# Changing a nanobody against a barnase inhibitor

The target was a barnase inhibitor from Bacteroidota: MKTVKIDTNKIVDWNSFHKVFSDTMGFPGFYGNNMNAWIDCMTDIDNPGTGMTSVLVGKNETLVIELSNGRDLKERLPEIHEAILECSAFVNLRKLEFNEKALIAVSTNA

The starting nanobody, numbered sequentially along its chain: DVQLQESGGGLVQAGGSLRLSCAASGSILSFYGVGWWRQAPGKEREFVARIGRSGDIYLADSVKGRFTISIDSAENTLALQMNRLKPEDTAVYYCFARLRDLYWGQGTQVTVSS

Folding the sequences together gives this model.
């Protein structure tokens, strides 16, 4: 199990959200700064060689996304907090299509 | 397993165009991503282009503005239109598909002469 910590204090709008995640995960320079691109990049964290992320996990390993101060993020930017949860669930649904373990776990300090 | 077969490679003069095609054994719209990598002699494989399942298009900086990636859903094929080709585009071009795993075609040679 591997953990990445997201400093939610750096997230103040959609632009900063994408910057924080792309810097933390190592999304490629052609990253489109939208949630479809986020889903595509995160879907590939267990598949080295696709070039969509630098942070990798093994097959059947779950990445923990730790949202520091998640209650504050939820209060300030509820749509972004919801998007992290919803799109993480969508990535996990792609794994469930093959009866495989969930790829992302979101830890939000409430 | 996903099977991929590239076609359309060949010899072309600098400044010319080629269109590569990739036939897939499964429904191409169901893959999480489909696209192209290339490998020049003695070089590592490098990313060229990708279409994500949501329709998002990703292009390497070296080909942006010159290459266009598309899906023909009726023919179940992926295409790469390569315009204003340069000698440094010379490589074996590989189709890839991402579903459960990452699948590769056999490759098609593109040679751009000066």
């Amino acid at each position: 199990m591997k953990t990445v910590k997201i400093d939610t204090n750096k997230i103040v709008d959609w632009n900063s959200f994408h910057k924080v995640f792309s810097d933390t995960m190592g999304f490629p320079g052609f990253y489109g700064n939208n949630m479809n691109a986020w889903i595509d990049c995160m879907t590939d964290i267990d598949n080295p060689g696709t070039g969509m992320t630098s942070v990798l996990v093994g097959k059947n390993e779950t990445l923990v996304i730790e949202l520091s101060n998640g209650r504050d993020l939820k209060e300030r930017l509820p749509e972004i907090h919801e998007a992290i949860l919803e799109c993480s669930a969508f990535v996990n649904l792609r794994k469930l299509e093959f009866n495989e373990k969930a790829l992302i776990a979101v830890s939000t300090n409430a | 397993d996903v099977q991929l077969q590239e076609s359309g490679g060949g010899l072309v003069q600098a400044g010319g165009s080629l269109r590569l095609s990739c036939a897939a054994s499964g429904s191409i719209l169901s893959f999480y991503g489909v696209g192209w990598w290339r490998q020049a002699p003695g070089k590592e494989r490098e990313f060229v282009a990708r279409i994500g399942r949501s329709g998002d298009i990703y292009l390497a900086d070296s080909v942006k503005g010159r290459f266009t990636i598309s899906i023909d859903s009726a023919e179940n094929t992926l295409a790469l239109q390569m315009n204003r080709l340069k000698p440094e585009d010379t490589a074996v071009y590989y189709c890839f598909a991402r579903l459960r795993d990452l699948y590769w075609g056999q490759g098609t040679q593109v040679t751009v002469s000066s």

Nothing here was measured, and every structure and outcome is a computed prediction.

1. The first mutant carried V34I in the binder's CDR1, where the valine had no lasting contact with the target. The change was predicted to improve binding, and this mutant became the incumbent. The isoleucine made no lasting contact either, so the interface does not explain the gain.

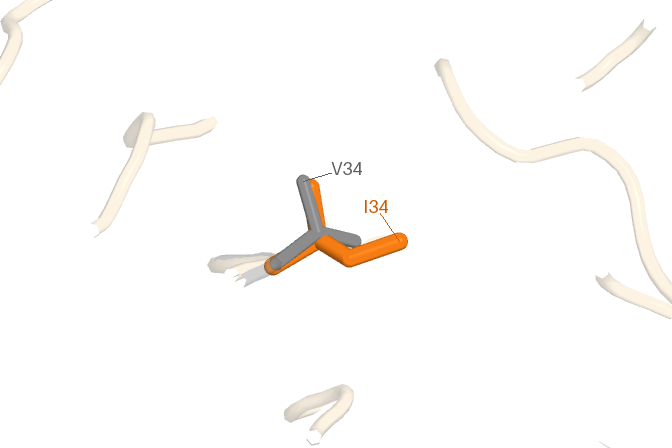
V34I, with no target residue near enough to draw; close-ups show old side chains in gray, new ones in orange and target residues in blue. Each close-up shows one of several predicted models, with close polar atoms joined by dashes; the discussion ignores those that don't recur across predictions.

2. G52L and D56Q in CDR2 came with L99S and L102R in CDR3. On the target, G52 had grazed D40, D56 had hydrogen-bonded to N34 and N36, L99 had rested on F98, and L102 had covered G49 and T50. Computed binding went down sharply. The mutant could not be placed reliably, leaving no way to single out a cause.

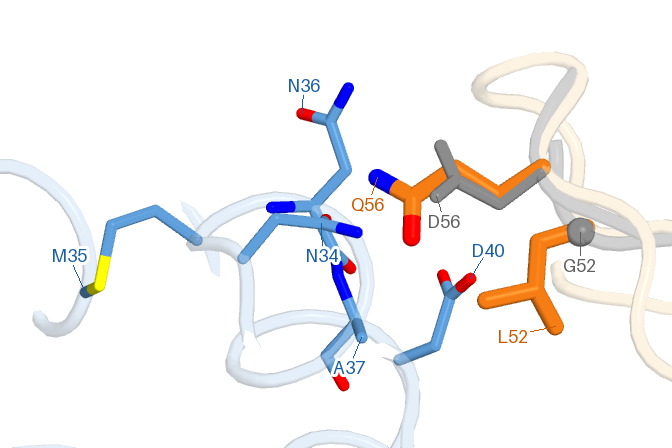
D56Q and G52L, overlaid on the earlier pose, near target N34, N36 and D40.

3. Next came Y32A and R98K. The tyrosine had lain against target T43, R94 and F98, hydrogen-bonding to E97 and the R94 backbone. The arginine had formed salt bridges with target D44 and D46, bonded to the T43 backbone and touched N47. The pair was expected to reduce affinity greatly. No dependable complex emerged; removing the ring may have mattered, but neither change was isolated.

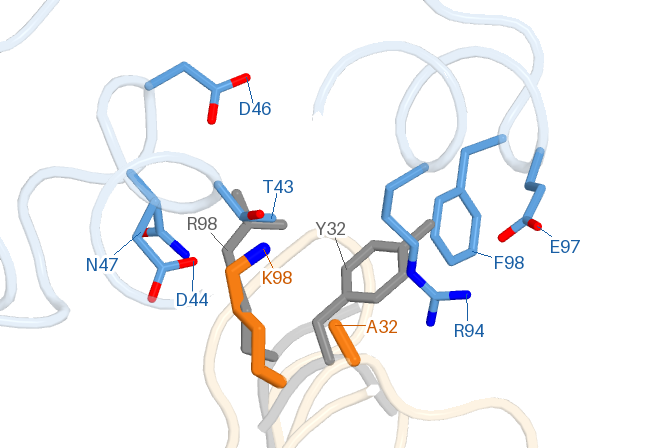
R98K and Y32A beside target T43, D44, D46, R94 and F98.

4. D56R replaced the hydrogen-bond partner of target N34 and N36, while L99V shortened the leucine against target F98. Together they were predicted to impair binding severely. The binding mode was uncertain, so the loss cannot be traced to either the charge reversal or the smaller side chain.

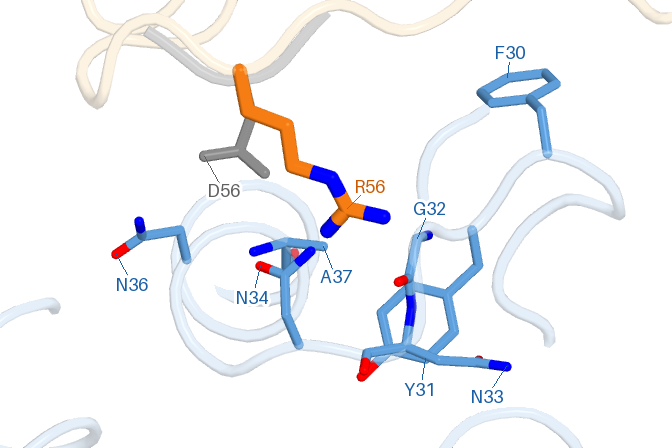
D56R, overlaid on the earlier pose, near target N34, N36 and A37.

5. D56N neutralized the same aspartate, and R98S removed the arginine paired with target D44 and D46. Computed binding went up, making this the incumbent. N56 kept the hydrogen bond to target N34, and S98 bonded to target D44 and N47. Binder S54 gained a bond to target D40, while binder Y32 reached target K95 and swapped E97 for E100. A small hydroxyl may let CDR3 sit closer, although the credit belongs to the pair.

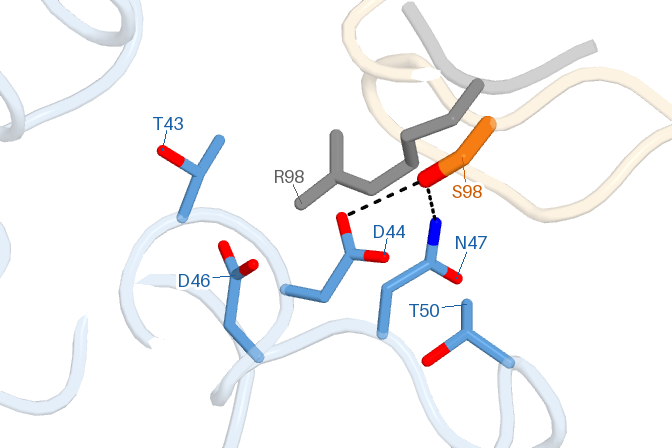
R98S among target T43, D44, D46 and N47.

6. This mutant combined Y32F, G52P, R53H and S54D. On the target, Y32 had contacted T43, R94, K95, F98 and E100, and G52 had skimmed D40. Binder R53 had paired with target E97 beside the like-charged R94, while S54 had touched target N36 and bonded to D40. Predicted affinity fell steeply. There was no trustworthy pose, though an aspartate facing target D40 is one plausible source of repulsion.

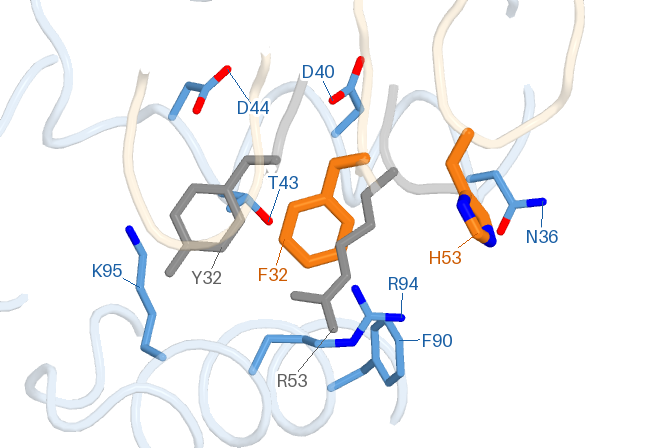
Y32F and R53H near target D40, T43, R94 and K95.

7. S54T added a methyl group to the serine beside target N36 and D40. It was predicted to impair binding greatly. Threonine kept both contacts and binder D101 gained a salt bridge to target K59, but binder Y32 lost target K95 and E100, and the D101 backbone released target N47. The branched side chain may have nudged the whole nanobody out of register.

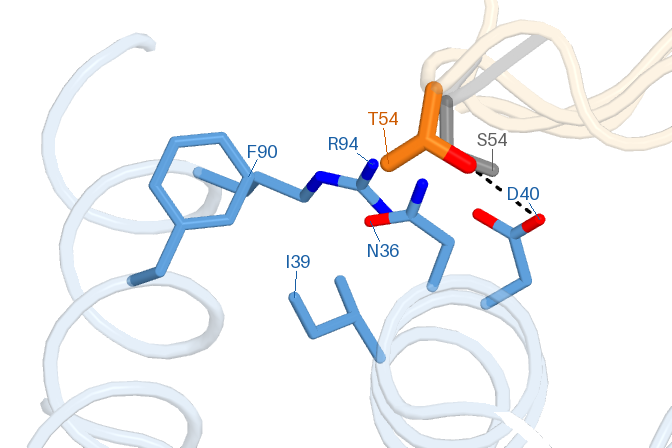
S54T beside target N36, I39 and D40.

8. L102F put a ring in place of the CDR3 leucine that lay over target G49 and T50 and bonded to N47 through its backbone. Computed binding dropped a long way. The model found no convincing placement, perhaps because a flat, rigid ring fits this loop less well than leucine.

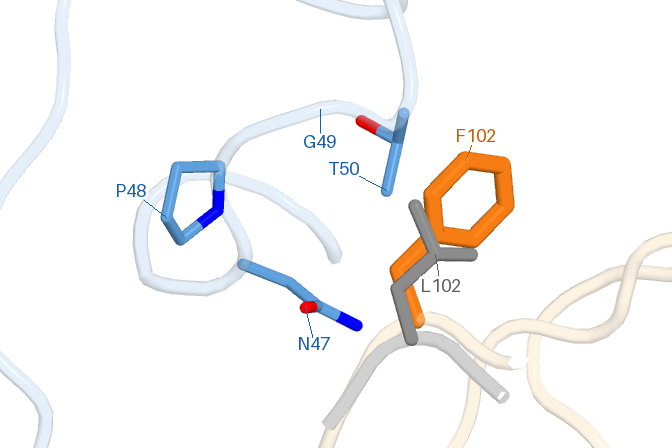
L102F by the target loop from N47 to T50.

9. S98G removed the hydroxyl that bonded to target D44 and N47. A large reduction in affinity was expected. Glycine held no lasting contact, and the backbones of binder D101 and L102 also let go of target N47. The serine probably helps hold CDR3 in shape for those bonds.

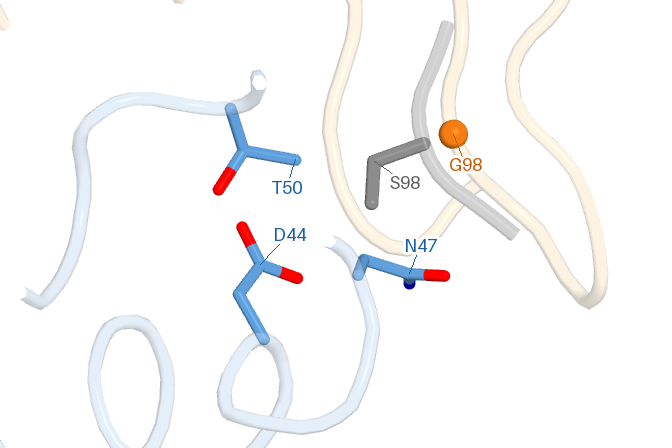
S98G near target D44, N47 and T50.

10. S54T returned with N56M, D101S and L102V. On the target, S54 had contacted N36 and D40, N56 had bonded to N34, both CDR3 backbones had bonded to N47, and L102 had covered G49 and T50. Computed binding went far down. T54 added target I39, and M56 spread over target N34, N36 and A37. However, both CDR3 bonds vanished, as did those from binder Y32 to target R94 and E100. Extra packing apparently could not replace them.

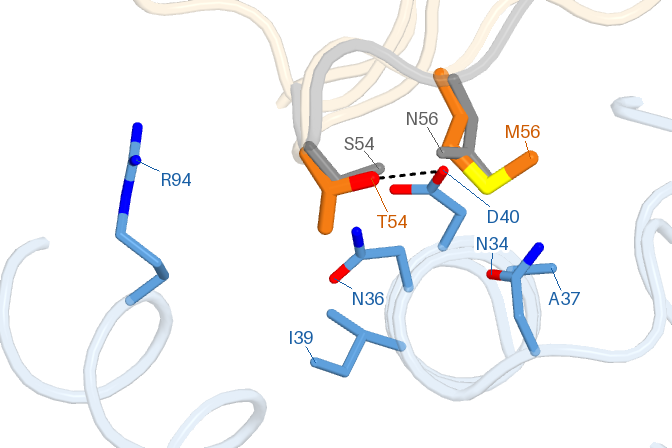
S54T and N56M against target N34, N36, A37 and D40.

11. Y32N exchanged the tyrosine spanning target T43, R94, K95, F98 and E100 for a small amide. This was predicted to impair binding. Asparagine retained only target T43, and the binder's L99 backbone lost target N47, though D101 gained a salt bridge to target K59. The tyrosine's reach and broad face seem to suit this patch.

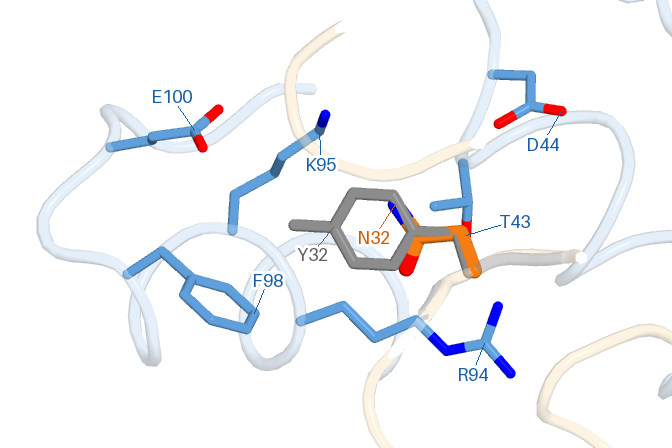
Y32N near target T43, R94, K95, F98 and E100.

12. L102Q made the side chain over target G49 and T50 polar. Expected affinity was much lower. Glutamine still touched target T50 but lost G49 and the backbone bond to N47, suggesting that leucine's nonpolar shape helps seat the loop.

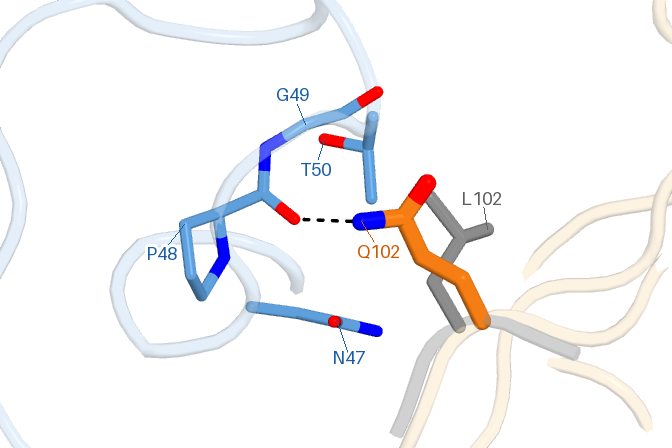
L102Q beside target N47, G49 and T50.

13. L99G removed the leucine against target F98, and R100Q removed the arginine paired with target E100. The two were predicted to impair binding heavily. Their backbone bonds to target N47 and K59 survived, and Q100 bonded to the target's F98 backbone. Yet the salt bridge and leucine packing were gone, along with binder Y32's bond to target R94. Any of these losses could have contributed.

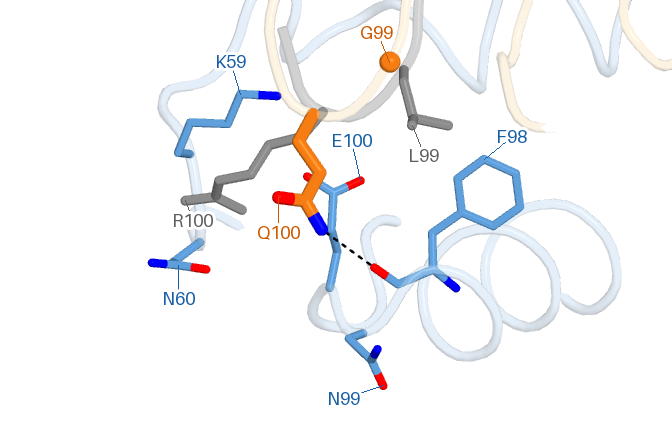
R100Q and L99G near target K59, F98 and E100.

14. G52L, Y58F, R100G and L102D came together. On the target, G52 had brushed D40, and Y58 had bonded to it while nestling against F30 and M52. Binder R100 had held target K59 and E100, and L102 had held target N47, G49 and T50. Computed binding plunged. With no credible pose, the lost hydroxyl, the added bulk and the altered charges all remain suspects.

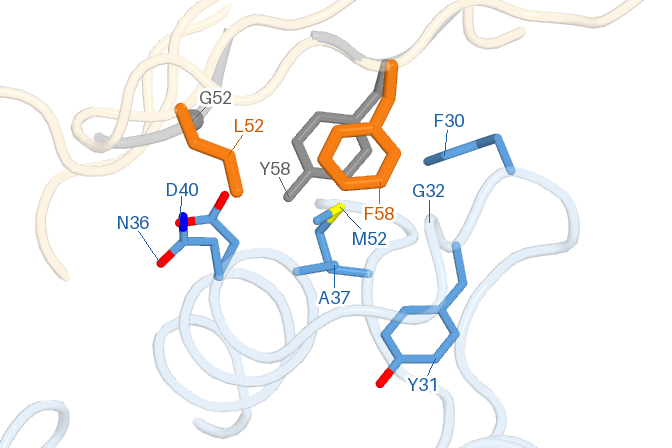
Y58F and G52L, overlaid on the earlier pose, near target F30, D40 and M52.

15. This mutant carried L29S, R53L, S54R and L99G. Binder L29 had no lasting contact, R53 had sat by target R94 and E97, S54 by target N36 and D40, and L99 on target F98. The set was expected to enhance affinity and became the incumbent. L53 settled against target N36, I39, F90 and R94, with its backbone bonding to D40. R54 bonded to target N36, S29 grazed target F98, and G99 kept its backbone bond to target N47. Filling a partly hydrophobic patch while relieving repulsion from target R94 is a plausible explanation, though no change was isolated.

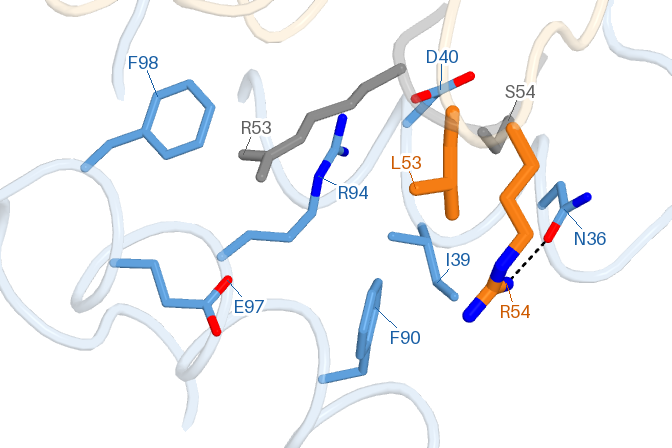
R53L and S54R near target N36, I39, D40, F90 and R94.

16. R54Y replaced the arginine bonded to target N36, and L102H replaced the leucine over target G49 and T50. Computed binding went down markedly. No reliable complex was modelled; the result echoes the earlier losses at position 102, but R54Y may have contributed.

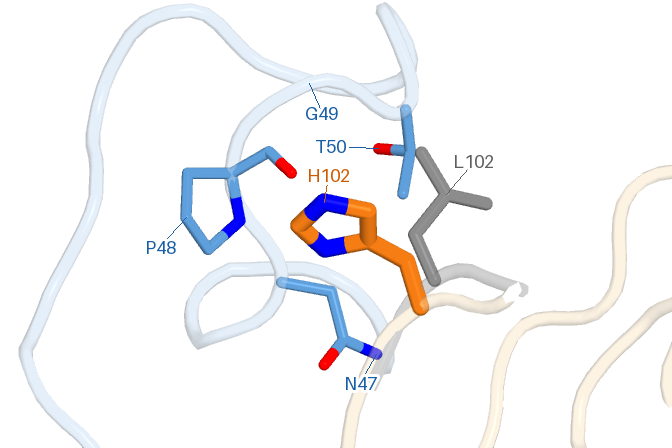
L102H beside target N47, P48, G49 and T50.

The best design was mutant 15, which carried L29S, V34I, R53L, S54R, D56N, R98S and L99G. It had a confidently modelled interface and was predicted to bind far better than the start: DVQLQESGGGLVQAGGSLRLSCAASGSISSFYGIGWWRQAPGKEREFVARIGLRGNIYLADSVKGRFTISIDSAENTLALQMNRLKPEDTAVYYCFASGRDLYWGQGTQVTVSS

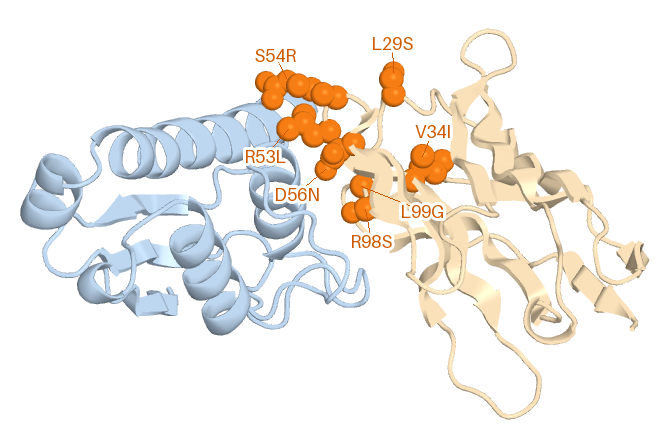
The final complex, with the target in pale blue, the binder in pale orange and the changed side chains as orange spheres.

For this target, the predictions favor a tyrosine at binder position 32, spanning target T43, R94, K95, F98 and E100. In CDR3 they favor a small hydroxyl at 98 for target D44 and N47, backbone bonds from 99, 101 and 102 to target N47, and leucine at 102 over target G49 and T50. In CDR2, the best combination put a hydrophobic leucine at 53 against target I39 and F90, with hydrogen-bonding arginine at 54 beside target N36.

Binder F47 and Y58 against target F30, and R50 paired with target D44, also carried the interface, although none was changed alone. The predictions argue against asparagine at 32, threonine at 54, glycine at 98, and phenylalanine or glutamine at 102. Replacing G52 or R100 also fared poorly, but only ever alongside other changes.